Reshaping a minibinder against a minor tail protein

The binder covers a long, mostly helical surface of the minor tail protein, where a strip of aliphatic and aromatic side chains runs between charged borders.

Target sequence: MDEVFTPLDDLRTPLEITNRMQWVLHYLRKATYVINELRDDFVEKKNAYLKASKTFQISIAGQGSREDRENRAQIEHWELYEAMTVAEKALQFAREKKSDLEAELSAIQSETKLVIAEQQLAGRIGA

The 74-residue minibinder lays two helices along that strip and starts as: SEDEIDEEEEEDSDGGPEKELEKLLEKFDKAMKKGGNDDDDRFDIFEDIWDGLLKFIKRFNKRLKKRRKRRRKK

Predicted complex (target, then binder):
């Protein structure tokens, strides 16, 4: 019957909390760099696809519906379209992992408040 | 050590770069799950994630540049 996961004798020390926070902040700074690189890559591929797709659609103006021409352009430039979607998926994954780190930081900050409160209580009760 | 390893990049088929990325992302998710209770392993995996994503995109762009060069050779 283990509804509570955190045993009382497993509380982190202030040093352990500090080390963990520094690790999370380190990887959050690196996440920003990685996401910027992936975003630049995605934007470049998006622009390349849009330019090629628009050029092709102009060349087939008047043929079929707008949707038909868009589908044909996507097929004609499938390599560029795929490059764009792959870049977007990588970017999305990196953003999700950054969000995981942000949630971890928030949890550490809450733990810090609990540890401080316990130290203040222990100091006032231990008399 | 087989020809399949050398030729997997020459196919721009349905098993191409999206599948490669998907395998990489699954690898990262598995590693995070396996190391979830070990602080040292958890933090090391983020280094692998960040480095691995950048390396994947770099390799993918290099391969893409090669394939576009061959298609424009007329």

All structures and outcomes here come from computation, and none has been measured in an experiment. Each mutant is compared with the parent sequence, meaning the best design so far, and every replacement is in the binder.

Do S13E, D29E, R42N and R67E render the binder less effective? Yes, it is predicted to be less effective. Position 29 keeps its packing on target F93 and its salt bridge to K97, while the other new side chains make no steady contact. Salt bridges to target R20 and K30 disappear elsewhere, which may outweigh removing binder R42 from beside the positive R20.

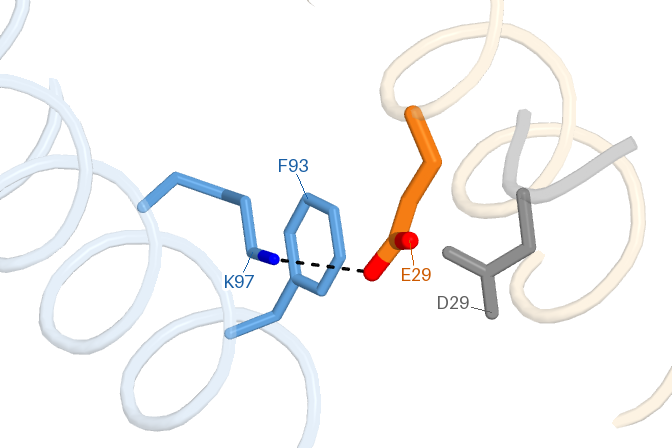
D29E is shown with target F93 and K97, with the old side chain gray, the new one orange and target residues blue. Each close-up shows one of several predicted models, with close polar atoms joined by dashes; some don't hold up in repeat predictions, and the text doesn't count them.

Is the L25Q and L64A mutant an improvement over the parent sequence? No, it is a predicted step backward. Glutamine 25 hydrogen-bonds to target K97 but gives up leucine's packing on K89, and alanine 64 no longer reaches target E79. The binder shifts, and its L21 leaves target V86 and A90, suggesting that the new bond is poor compensation for lost packing.

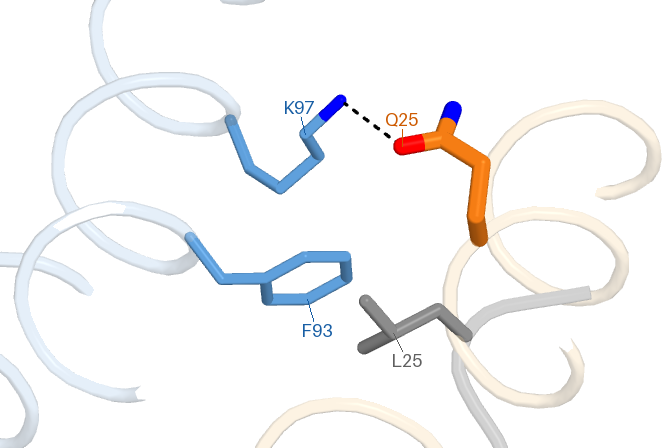
L25Q appears beside target F93 and K97, with the old binder laid onto the new pose.

At a best estimate, do L25D and R68N strengthen, weaken or preserve binding? They weaken it, by this prediction. Aspartate 25 forms a salt bridge with target K97, and asparagine 68 only grazes target E79. Again the binder shifts and its L21 loses the same partners, so leucine 25 may help seat the first helix in a way these polar residues cannot.

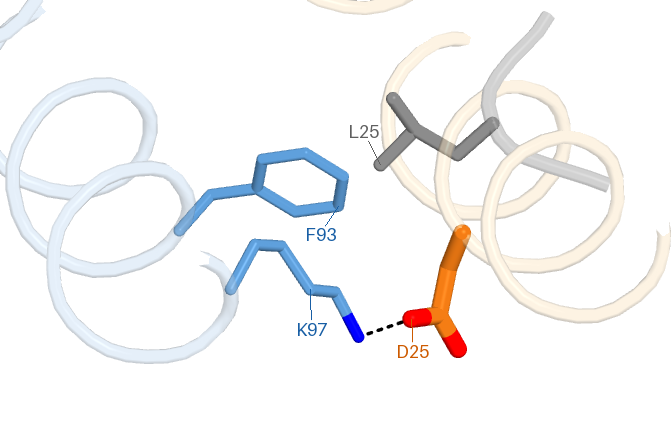
L25D appears beside target F93 and K97, with the old binder laid onto the new pose.

What's the likely effect of E18Y and F43I? A large loss in predicted binding. Tyrosine 18 trades a salt bridge to target K89 for packing and a hydrogen bond to T85. In the second helix, phenylalanine 43 rests on target W23, V24 and Y27, whereas isoleucine finds no steady partner in the shifted pose. Vacating that patch is plausibly costly, though either replacement could be responsible.

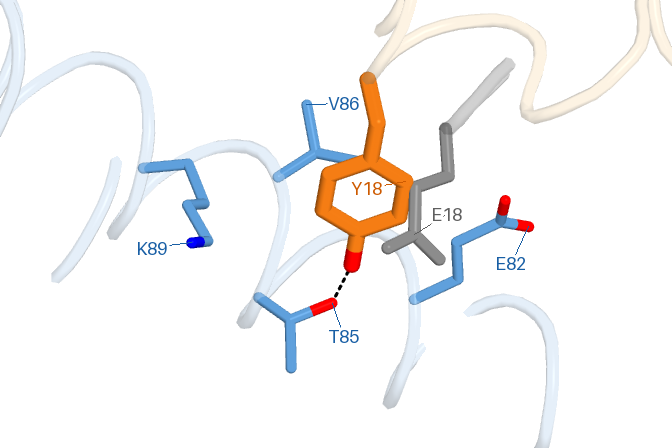
E18Y is shown with target E82, T85, V86 and K89.

Do P17Y, W50I, L53D and I57H make the binder less effective? Yes, far less effective in the prediction, with no reliable bound arrangement. In the parent sequence, P17 touches target E82 and V86, while W50, L53 and I57 cover the central strip, including target V34, L38 and A94. Shrinking the tryptophan and adding charged or polar groups nearby probably disrupts that hydrophobic core.

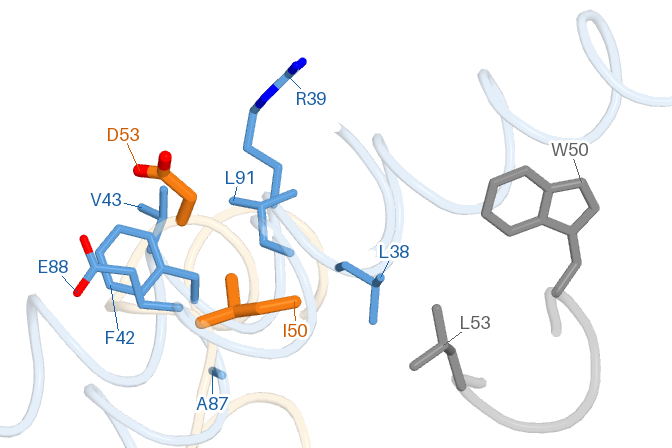
W50I and L53D are laid onto the earlier design's pose, with target L38, R39, F42, V43, A87, E88 and L91.

Is the mutant with W50L, I57N, N61Q and R67Y an improvement? No, it is a large predicted step backward, and its placement on the target is uncertain. The replacements alter the ring lying against target A31 and A94, the isoleucine against L38, and the asparagine bonded to D41 and K45. Any of these could matter, while binder R67 has little contact to lose.

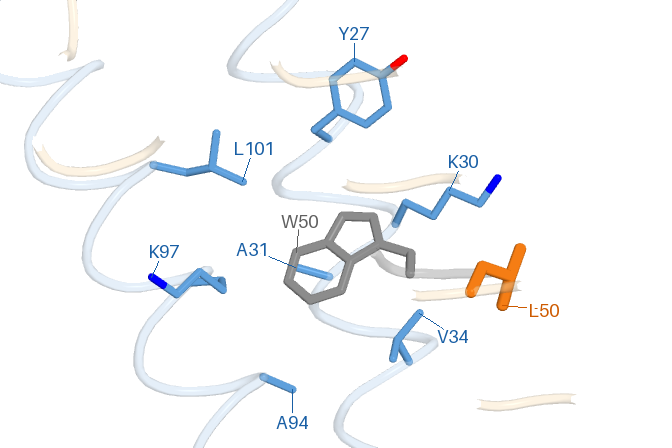
W50L is shown among target Y27, K30, A31, V34, A94, K97 and L101.

Would E18D, F28Y, R42K and L54I strengthen, weaken or preserve binding? They preserve it, by the computed estimate. Aspartate 18 still pairs with target K89, tyrosine 28 still rests on target F93, and lysine 42 has no steady partner. Isoleucine 54 keeps target V34 and E37 but lets go of Y33. Similar chemistry seems to do similar work, and the parent sequence stays unchanged.

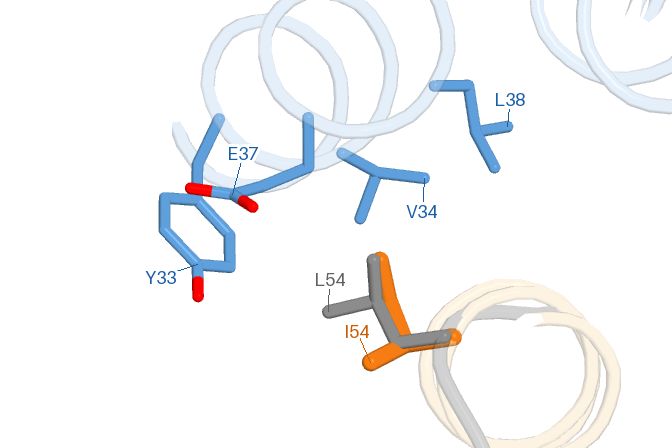
L54I is shown with target Y33, V34, E37 and L38.

What's the likely effect of E18S, F46Y, W50F and L54I? A predicted gain in binding. Serine 18 gives up the salt bridge to target K89 but hydrogen-bonds to E82, where glutamate faces a like charge. Tyrosine 46 keeps its packing on target Y27, K97 and L101. Phenylalanine 50 loses tryptophan's hydrogen bond to the target Y27 backbone, yet retains its packing and adds L101, while isoleucine 54 exchanges target Y33 for L38. A better core fit and less repulsion may both contribute. All four replacements enter the parent sequence.

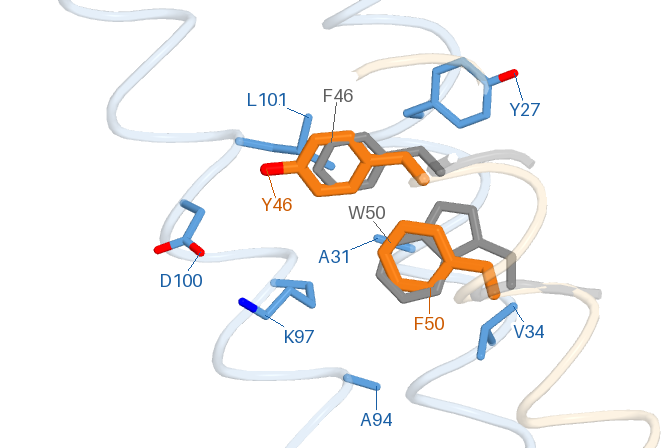
W50F and F46Y are shown with target Y27, A31, V34, A94, K97, D100 and L101.

Do P17K, Y46V, I57N and L64H render the binder less effective? Yes, it is predicted to be far less effective, and no dependable pose emerges. Valine 46 probably cannot span target Y27, K97 and L101 as tyrosine does, and asparagine 57 puts a polar group where isoleucine meets target L38 and A90. The other replacements alter residues touching target E82 and E79, so the cause remains unresolved.

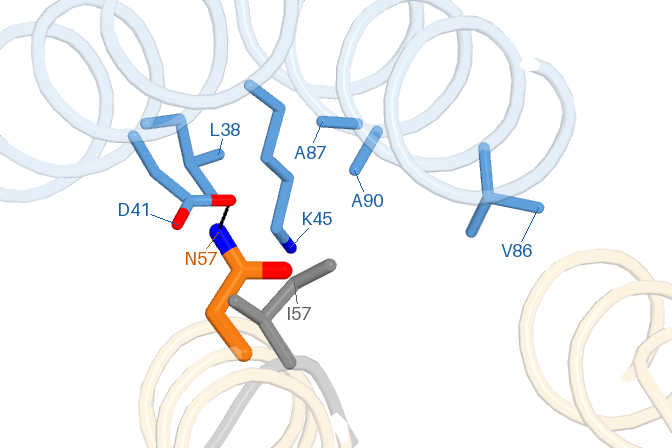
I57N is shown with target L38, D41, K45, V86, A87 and A90.

Does the F50M and F56Y mutant improve on the parent sequence? No, it is a large step backward in predicted binding. Methionine 50 keeps most of phenylalanine's neighbors but misses target L101, and tyrosine 56 only brushes target V86, against which phenylalanine packs. Binder Y46 also leaves target Y27. A flexible chain may fill the core less well than a ring, though these modest changes only partly explain the drop.

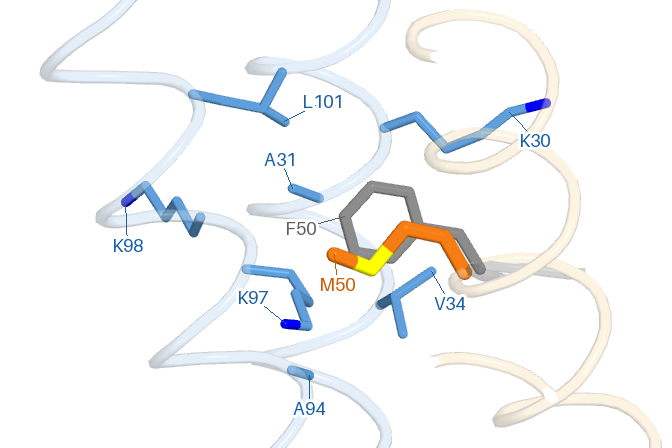
F50M is shown among target K30, A31, V34, A94, K97, K98 and L101.

What is the best estimate for E47K and F60L: stronger, weaker or preserved binding? Stronger, by this prediction. Lysine 47 stays against target Y27 but loses glutamate's hydrogen bond to it and salt bridge to K30. Leucine 60 makes only glancing contact where phenylalanine packs against target A83 and V86. These local losses don't explain the gain, which may come from adjustments elsewhere: binder Y46 now hydrogen-bonds to target E104, and binder S18 engages target E82 more fully. Both replacements are carried forward.

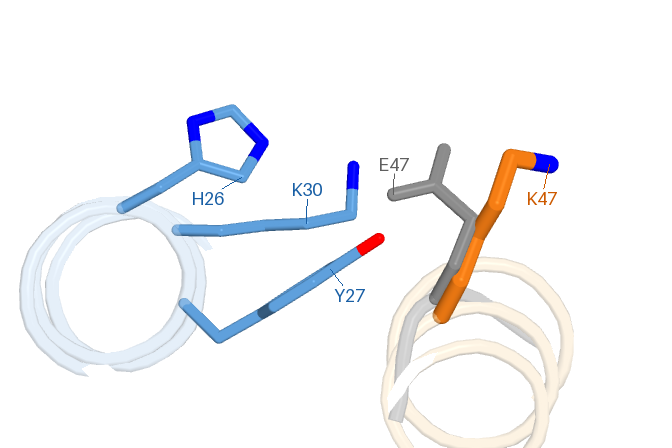
E47K is shown with target H26, Y27 and K30.

What's the likely effect of L21V, Y46W, F56K and L60F? A large predicted loss, with no trustworthy pose. Binder L21 and F56 both cover target V86, so shortening one and charging the other may undo that hydrophobic patch. Tryptophan 46 also lacks the hydroxyl that tyrosine offers target E104, and L60F reverses an adopted replacement.

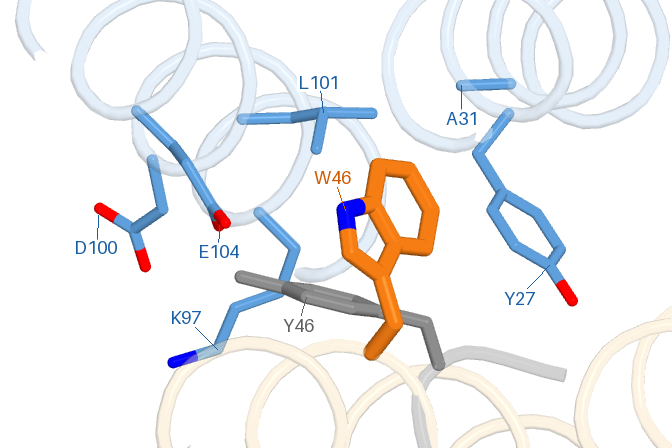
Y46W is shown with target Y27, A31, K97, D100, L101 and E104.

Do E7R and R70E make the binder less effective? No, it is predicted to be about equally effective. Neither position 7, in a loop, nor position 70, late in the second helix, steadily touches the target before or after. That probably explains why reversing their charges matters little, and neither replacement is kept.

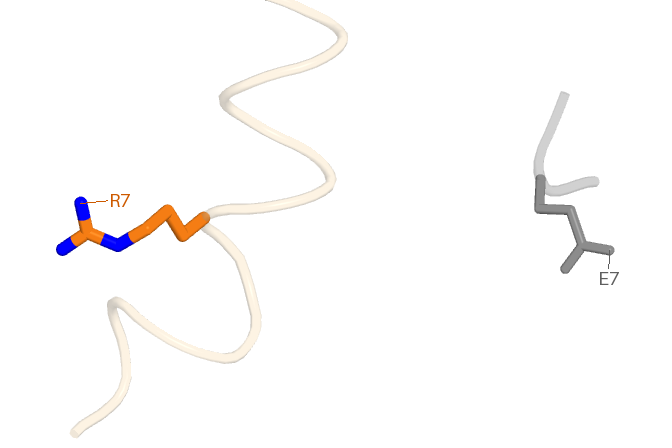
E7R is shown with the old binder laid onto the new pose and no target residue near enough to draw.

Should S18D and F43M strengthen, weaken or preserve binding? They are expected to preserve it. Aspartate 18 exchanges serine's hydrogen bonds to target E82 for a salt bridge to K89. Methionine 43 loses target W23 but, unlike the earlier isoleucine, holds on to V24 and Y27, which may be enough. The parent sequence remains as it is.

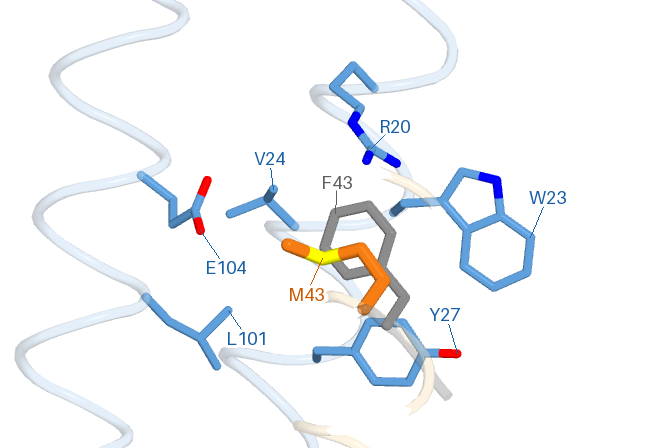
F43M is shown with target R20, W23, V24, Y27, L101 and E104.

What's the likely effect of Y46F and I57D? A loss in predicted binding. Phenylalanine 46 cannot hydrogen-bond to target E104, and it loses Y27 while picking up D100. Aspartate 57 gains a salt bridge to target K45, but leaves A90 and sits against hydrophobic L38 and negative D41, probably an uncomfortable place for an acid.

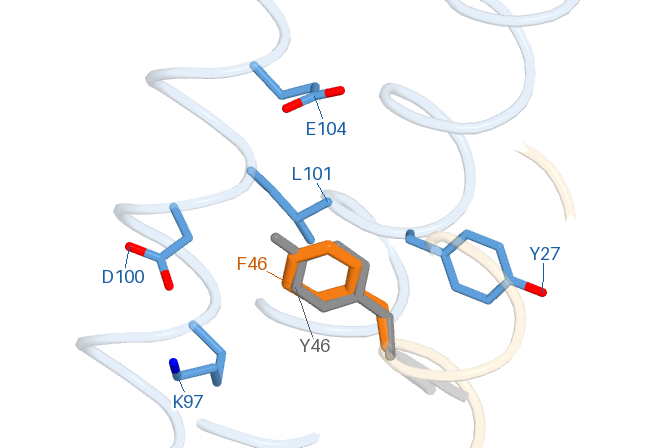
Y46F is shown with target Y27, K97, D100, L101 and E104.

Is the mutant with P17I, D38N, Y46W and R71W an improvement? No, it is a predicted step backward. Isoleucine 17 adds packing on target A83 and V86, and loop position 38 stays out of contact. Tryptophan 46 keeps its packing but loses the hydrogen bond to target E104, while tryptophan 71 forfeits the salt bridge to target E79. The added hydrophobic contact apparently does not repay those polar losses.

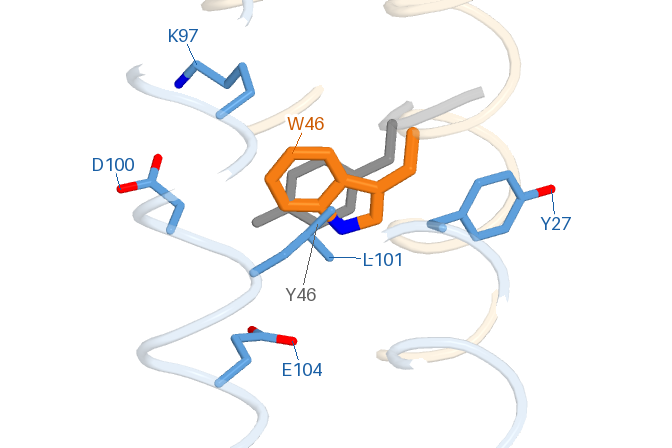
Y46W is shown with target Y27, K97, D100, L101 and E104.

The best design overall carries E18S, F46Y, E47K, W50F, L54I and F60L. It is predicted to bind better than the start, with a confidently modelled interface.

Final sequence: SEDEIDEEEEEDSDGGPSKELEKLLEKFDKAMKKGGNDDDDRFDIYKDIFDGLIKFIKRLNKRLKKRRKRRRKK

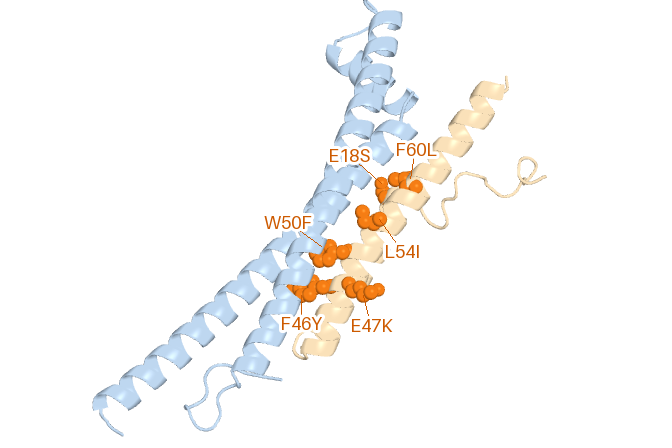
The whole final complex is shown with the target pale blue, the binder pale orange and side chains that differ from the start as orange spheres.

So what does this target want from a binder? The predictions favor a hydrophobic face on the second helix, with phenylalanine at 50 against target A31, V34, A94 and L101, and aliphatic residues at 53, 54 and 57 around target L38. They favor phenylalanine or methionine at 43 and tyrosine at 46, which can both pack and hydrogen-bond to target E104. Leucines at 21 and 25 and phenylalanine at 56 cover the target's stretch from V86 to F93.

At the borders, the favored design pairs binder S18 with target E82, binder N61 with target D41 and K45, and binder R71 with target E79. Lysine 47 and leucine 60 are favored together, for reasons that remain unclear.

The predictions discourage polar or charged residues at 25, 53, 56 and 57, nonaromatic residues at 50, and giving up tyrosine 46. Because every mutant combines replacements, these preferences for individual positions are inferences. Across them, a new salt bridge or hydrogen bond seldom appears to make up for disturbed hydrophobic packing.